# Substitutions in a nanobody directed at a YlbF family regulator

The target was a YlbF family regulator from Caldilineaceae, possibly a single domain of it: MTTGRQNDSRRALQLVMRHCAALQRWQLSRLYREDAHFREICRHYAICVDMQNKYARDSHTLEARRFQAQYEDLMKSLMAEVLAMVVSTETGGNSDGAQGHSRHG

The starting nanobody, numbered sequentially along its chain, was: QVQLQESGGGLVQAGGSLRLSCATSTHIRWLFPMAWFRQAPGKEREFVAVLISSTGRTDYANSVKNRFTISRDNAKNTVYLQMNSLKPEDTAVYYCAAGHDLSRPTDPSNYDNWGQGTQVTVSS

A model of the two together, with the target as the first chain:
Amino acid sequence: MTTGRQNDSRRALQLVMRHCAALQRWQLSRLYREDAHFREICRHYAICVDMQNKYARDSHTLEARRFQAQYEDLMKSLMAEVLAMVVSTETGGNSDGAQGHSRHG
Amino acid sequence: QVQLQESGGGLVQAGGSLRLSCATSTHIRWLFPMAWFRQAPGKEREFVAVLISSTGRTDYANSVKNRFTISRDNAKNTVYLQMNSLKPEDTAVYYCAAGHDLSRPTDPSNYDNWGQGTQVTVSS
């Protein structure tokens, strides 16, 4: 029997939320409910955490350190996308904090 | 759930060329490794080529080196396999796959998402 996924959906969101400001947690929870693309980002982020931990156990080899660095770079890219989606939601939502982006669009 | 859809297969004479495409439902830079495998009738699925999108690194099965090229178009979320100097031995169903474990890029069991395949037939 396999888990089918190593990343529990609640765990994946929680891992992402650890790297975001507390004020963004409500927005992240809403995105997780409503946006399938965001759920995939969280799933990939959790996979990267698991892979980085896997290679940390064998960090004495150059190959393992290289894999760790690659997952770390991907984690940074995924988090940048998360933050971009949060900013989009803030400007589109007409909240008091959205004025900084005045996009007409 | 990443969806992968292959296209571009067909019938071609030996020595000819084909370009296979694999469209993905998400940004390809988040899919790593991305690979092509192939399966001839009665044989096991075998590794053809792999692309690690975050670094751009590629690797190939020895049987296809210098004839096949894997590439990507990030704007179209598409991975390609350019196949030149085709041989009858290249006849197979070609599959696009995406996985998450960088340490075993040639092992089909490390891939979580697969397309349905596209047939390539190379006539003598």

All structures and effects described here were predicted by modelling, and none was measured in an experiment.

## The CDR1 and CDR3 loops

The first step, W30R + L31P, was predicted to bind worse than the starting design, which remained the incumbent. In CDR1, Trp30 had rested against the target's His37, Ile41, Leu78 and Glu81, while Leu31 only grazed His44. The variant could not be placed reliably on the target. Arginine lacks the broad ring that suits this partly nonpolar patch, and proline restricts the backbone, so either could have been responsible.

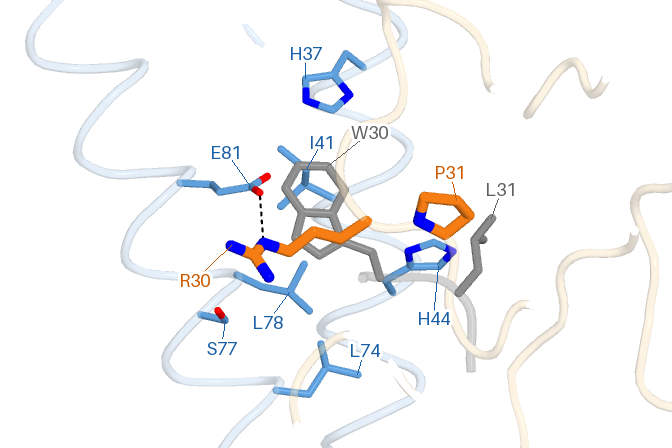
W30R + L31P with target His37, Ile41, His44, Leu78 and Glu81; old side chains are gray, new ones orange and target residues blue. Dashes in these pictures mark polar contacts in a single prediction; the discussion ignores those that don't recur across predictions.

D101L + N113Q was also predicted to bind worse, and was discarded. Asp101 in CDR3 had formed a salt bridge with target Lys54, hydrogen-bonded to Tyr55 and lain against Met51, whereas Asn113 hardly reached target Arg43. No dependable pose emerged. Leucine can make neither polar interaction, which made it the likelier, though unproven, cause.

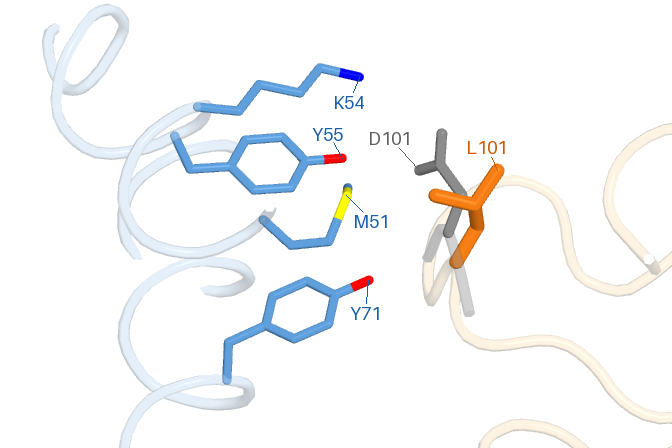
D101L with target Met51, Lys54, Tyr55 and Tyr71.

R29L left predicted binding about the same, and the incumbent stood. Arg29 had brushed target Leu74 and Ser77, but the leucine met His44 in a shifted pose. The binder's Thr26 gained a hydrogen bond to target His37, and its Ile28 settled against Glu40 and Ile41, while Trp30 lost target His37, Ile41 and Leu78. The gains and losses apparently cancelled.

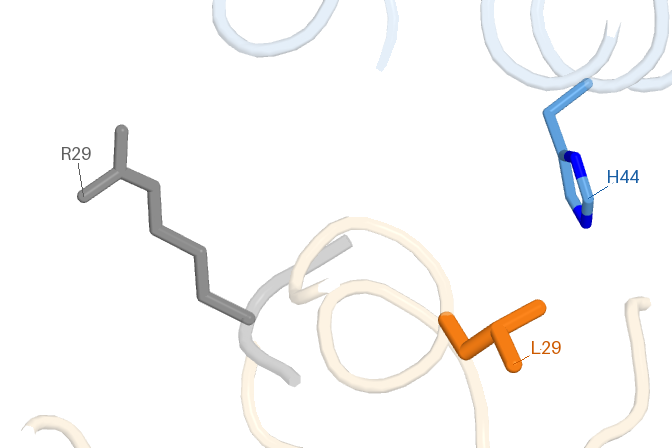
R29L with target His44, the old binder superimposed on the new pose.

With L102F, predicted binding was again essentially unchanged, so leucine was retained. Both side chains lay against target Phe67, Gln70 and Tyr71, and both residues kept a backbone hydrogen bond to Tyr71. This largely aromatic surface accommodated a ring, but the added bulk found no new partner.

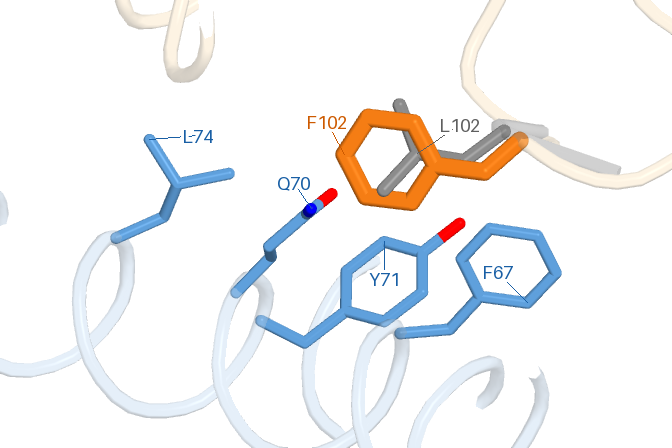
L102F with target Phe67, Gln70, Tyr71 and Leu74.

R29K + L102S was predicted to bind about as well as the incumbent and was not adopted. Lys29 stayed peripheral, near target Leu74 and Glu81. Ser102 kept the Phe67 contact and the backbone bond to Tyr71, exchanging leucine's other packing for a hydrogen bond to target Gln70. Elsewhere, Trp30 gained a hydrogen bond to target Ser77, but Thr55 lost target Gln70 and His100 lost target His44. In this combination, at least, position 102 did not need a large hydrophobic side chain.

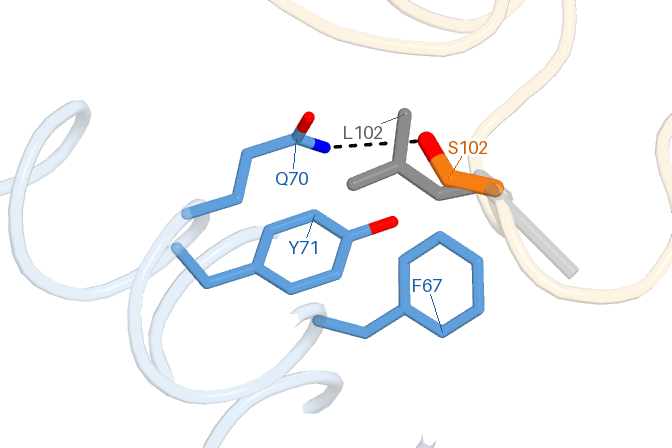
L102S with target Phe67, Gln70 and Tyr71.

## Around the target's Gln70, Tyr71 and Leu74

The sixth step, F32Y + L102D, was predicted to bind far worse and was rejected. The binder's Phe32 had lain against target Tyr71 and Leu74, and Leu102 met Tyr71 too. The variant had no reliable pose. A hydroxyl and a carboxylate are both costly to bury without partners, and introducing them together at this largely nonpolar surface may explain the loss.

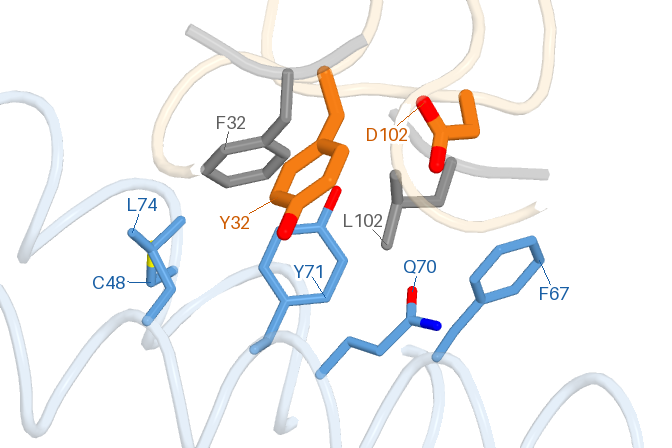
F32Y + L102D with target Phe67, Gln70, Tyr71 and Leu74.

R29I + F32Y was predicted to bind worse, leaving the incumbent in place. Its position on the target was again uncertain. Arg29 had made only glancing contacts, and leucine and lysine had been tolerated there, so suspicion fell on the hydroxyl added to Phe32's ring. An effect of the branched isoleucine on the loop could not be excluded.

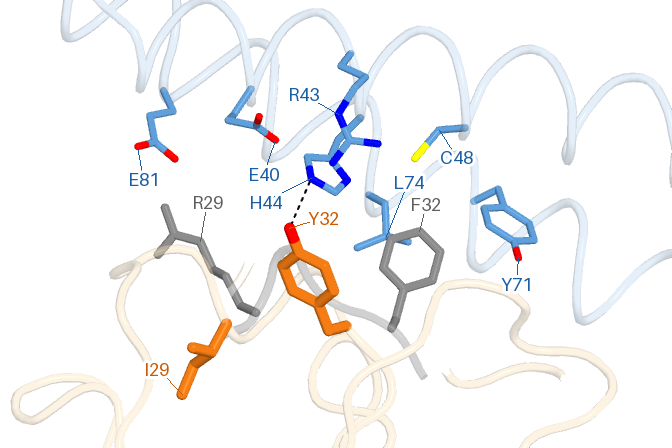
R29I + F32Y with target His44, Tyr71, Leu74 and Glu81.

T55S + L102T was predicted to bind far worse and was dropped. Thr55 in CDR2 and Leu102 in CDR3 had both leaned on target Gln70, and the variant yielded no trustworthy pose. Because serine had been tolerated at 102, smaller size or polarity there was an insufficient explanation. Threonine's branching near the backbone, or the methyl lost at 55, may have mattered, but the contacts did not settle it.

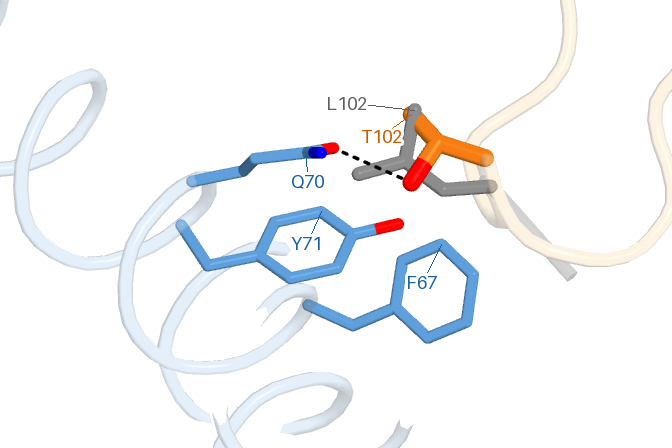
L102T with target Phe67, Gln70 and Tyr71.

S54T + H100Y was predicted to bind better and became the incumbent. Where Ser54 had only skimmed target Gln70, Thr54 hydrogen-bonded to it and reached Leu74. Tyr100 reproduced the histidine's interactions with the target: a hydrogen bond to His44, packing against His44 and Ile47, and a backbone bond to Tyr71. The binder's Ser103 lost its backbone bond to target Tyr55. Threonine's hydroxyl and methyl plausibly suited its polar and nonpolar neighbours, although the gain could not be assigned to either substitution alone.

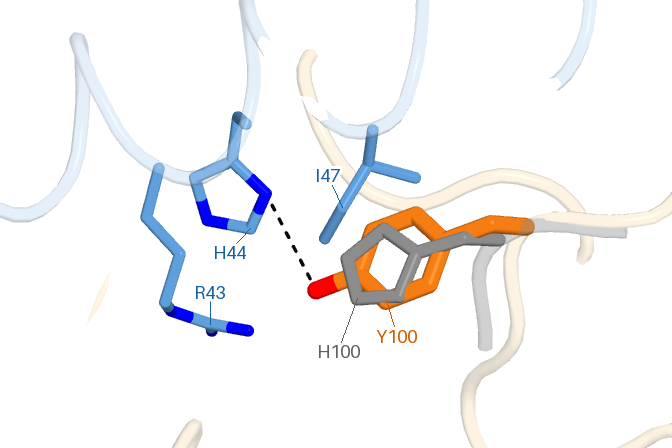
H100Y with target Arg43, His44 and Ile47.

## Around the target's Tyr55, Leu74 and Leu78

Relative to this new incumbent, F32M + D101Y was predicted to bind far worse and was set aside. Phe32 had been resting against target Leu74, and Asp101 still engaged Met51, Lys54 and Tyr55. The variant could not be positioned with confidence. As in the second step, removing the carboxylate ruled out the salt bridge, a likely cost, though the flexible methionine may have contributed.

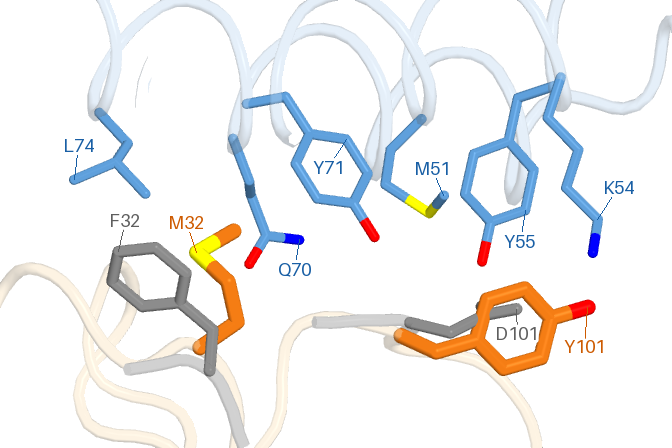
F32M + D101Y with target Met51, Lys54, Tyr55 and Leu74.

F32Y + L102D, now made in the background carrying Thr54 and Tyr100, was once more predicted to bind far worse and rejected. No credible pose replaced the one in which Phe32 met target Leu74 and Leu102 met Phe67, Gln70 and Tyr71. The substitutions adopted in the meantime had evidently not made this polar pair acceptable.

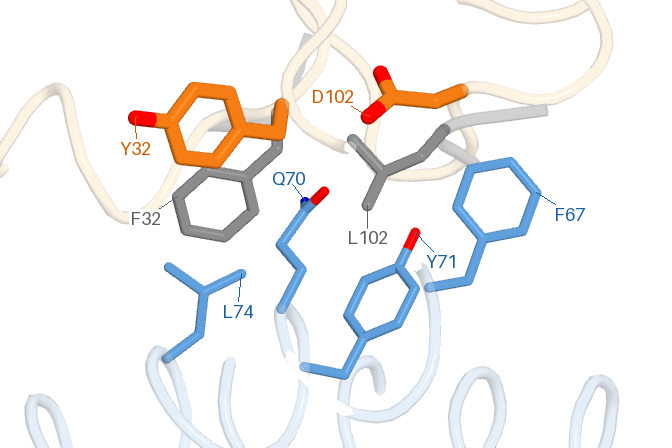
F32Y + L102D with target Phe67, Gln70, Tyr71 and Leu74.

W30S alone was predicted to bind worse, so tryptophan stayed. In the incumbent its ring lay against target His44, Leu78 and Glu81, whereas the serine variant had no well-defined pose. This step isolated position 30, and suggested that a short polar side chain could not replace the surface covered by the indole.

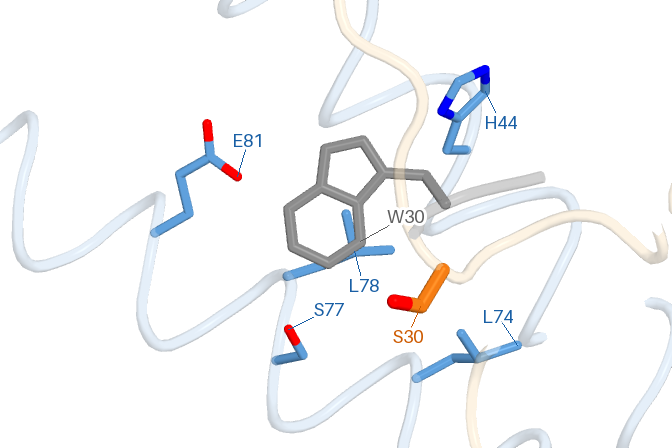
W30S with target His44, Leu78 and Glu81.

S103G was predicted to bind better and was carried forward. Ser103 had hydrogen-bonded to target Tyr55 and touched both Tyr55 and Phe67. Glycine gave up the side-chain contacts but restored the backbone hydrogen bond to Tyr55, and the binder's Asp101 now packed against that ring as well. Removing the side chain probably let CDR3 fit more closely around the tyrosine.

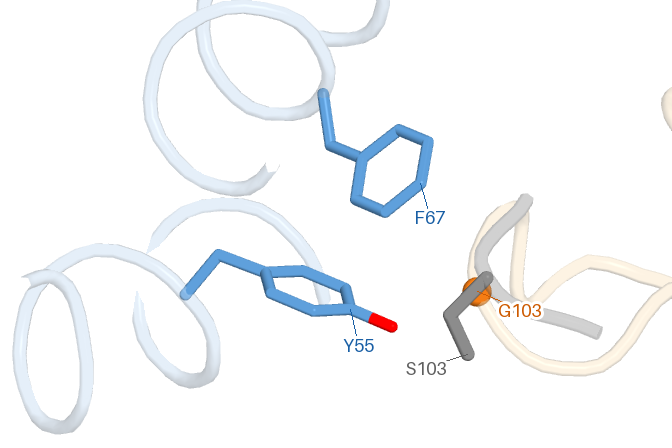
S103G with target Tyr55 and Phe67.

## CDR1 and the margins of the interface

L31T + T54N made no appreciable difference to predicted binding and was not kept. Thr31, like leucine, only grazed target His44. Asn54 lost threonine's hydrogen bond to target Gln70 and scarcely reached Leu74. The binder's Thr55 also lost Gln70, while Tyr100 gained contact with target Met51. Either that gain compensated, or the CDR2 contacts contributed only modestly.

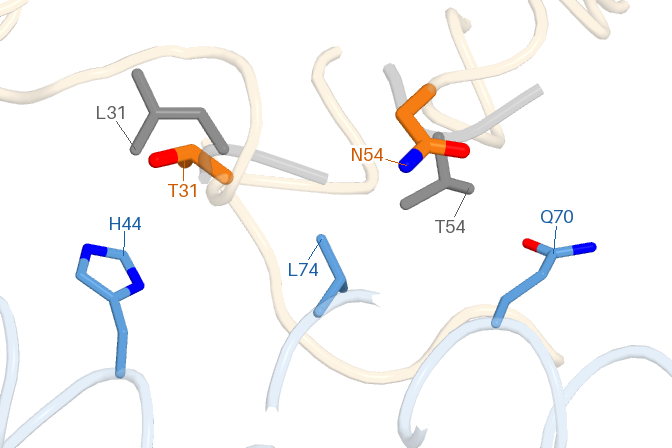
L31T + T54N with target His44, Gln70 and Leu74.

H27S + N113E was likewise predicted to bind about the same, and the incumbent was retained. Ser27 gave up histidine's faint contact with target His37, and Glu113 turned a marginal approach to target Arg43 into a salt bridge. The binder's Thr55 again lost target Gln70. Ion pairs at the edge of an interface compete with water, which may be why this one brought no net benefit.

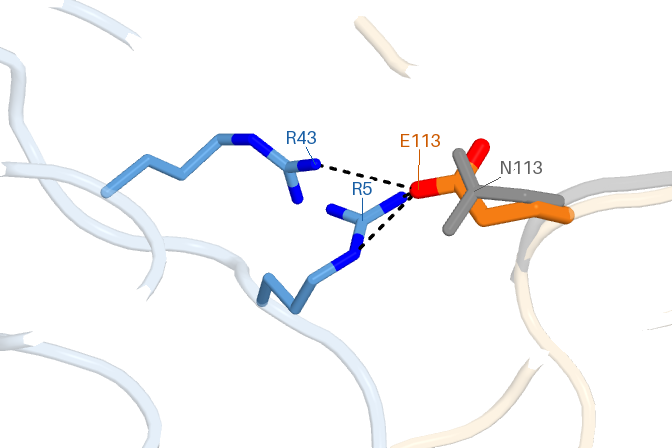
N113E with target Arg5 and Arg43.

F32P + P33L was predicted to bind better, and replaced the incumbent. Phe32 had contacted target Tyr71 and Leu74, whereas Pro32 retained only Leu74. Neither proline nor leucine at 33 touched the target consistently. The contacts therefore did not explain the improvement. Moving the proline one place earlier may have favoured a suitable CDR1 conformation while keeping position 32 nonpolar.

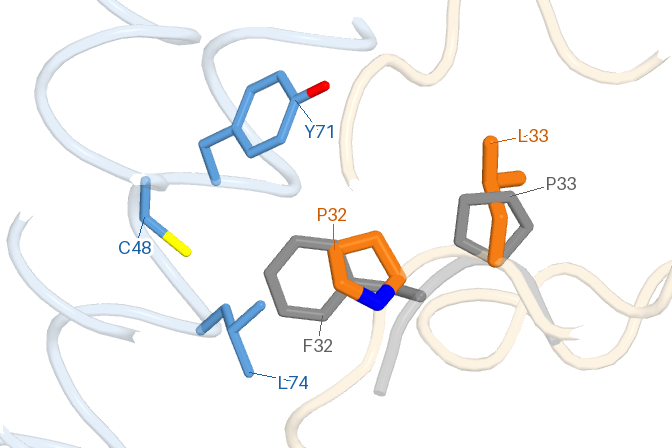
F32P + P33L with target Cys48, Tyr71 and Leu74.

Against that design, W30Y + G103M was predicted to bind far worse and was discarded. Trp30 had spanned target His37, Ile41, His44, Leu78 and Glu81. Tyr30 lost His37 and met Glu81 through a hydrogen bond instead. Met103 kept the backbone bond to target Tyr55 and added packing against Tyr55 and Phe67, but the binder's Asp101 no longer packed against Tyr55. The smaller ring, crowding in CDR3, or both may have outweighed the new contacts.

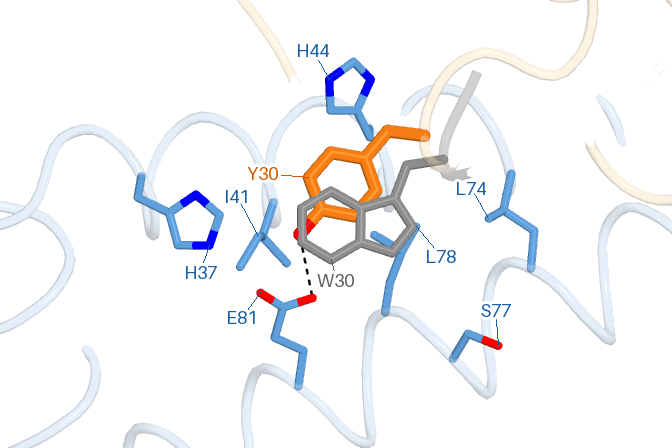
W30Y with target His37, Ile41, His44, Leu78 and Glu81.

W30S + G103A was also predicted to bind far worse, and the incumbent held. Of tryptophan's partners on the target, Ser30 kept only Leu78. Ala103 touched target Tyr55 and Phe67 but lost the backbone bond, and Asp101 again lost its packing against Tyr55. W30S had already been unfavourable alone, so alanine's share was uncertain, although the contacts suggested that even a methyl disturbed the fit at Tyr55.

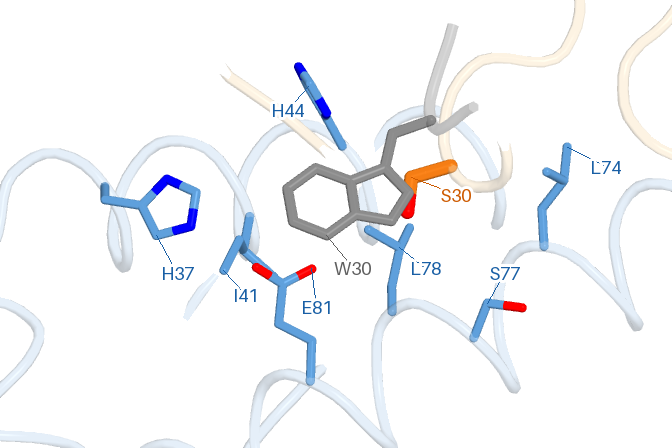
W30S with target His37, Ile41, His44, Leu78 and Glu81.

L31Q had little effect on predicted binding, and leucine was kept. Glutamine, like leucine and threonine before it, made only slight contact with target His44. The position seemed too lightly engaged for side-chain polarity to matter.

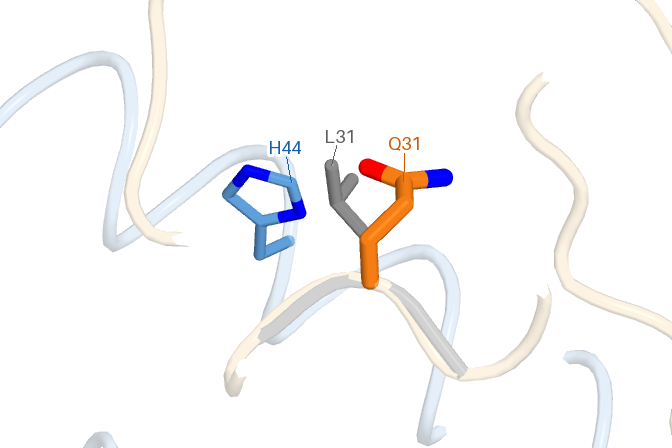
L31Q with target His44.

## The resulting interface and the target's preferences

The best design arose in the sixteenth step and carried F32P + P33L + S54T + H100Y + S103G. It was predicted to bind far better than the starting nanobody, with moderate confidence in the modelled interface.

Its sequence was: QVQLQESGGGLVQAGGSLRLSCATSTHIRWLPLMAWFRQAPGKEREFVAVLISTTGRTDYANSVKNRFTISRDNAKNTVYLQMNSLKPEDTAVYYCAAGYDLGRPTDPSNYDNWGQGTQVTVSS

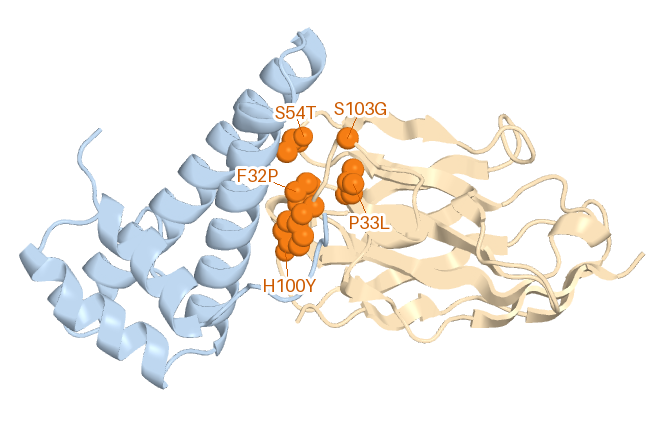
The whole final complex, with the target pale blue, the binder pale orange and side chains that differ from the start as orange spheres.

On this helical surface, the predictions favoured tryptophan at binder position 30, covering target His37, Ile41, His44, Leu78 and Glu81. In CDR3 they favoured aspartate at 101, paired with target Lys54 and Tyr55, and glycine at 103, whose backbone bonded to Tyr55. Position 100 suited a hydrogen-bonding ring beside target His44 and Ile47. Position 102 accepted leucine, phenylalanine or, in one pairing, serine, each keeping the backbone bond to target Tyr71.

Near target Gln70 and Leu74, the preferred design had threonines at binder positions 54 and 55 and a nonpolar proline at 32, followed by Leu33. The substitutions at 32 and 54 were each favoured only as part of a pair. Positions 27, 29, 31 and 113 offered no evident gain. The binder's Arg104 lay near the like-charged target Lys54, a possible repulsion that no step examined.

The predictions argued against shrinking Trp30, removing the charge of Asp101 and restoring a side chain at 103. Variants with tyrosine at 32, or aspartate or threonine at 102, were also disfavoured. Most of these warnings rested on paired substitutions, and only those for serine at 30 and at 103 came from a single change.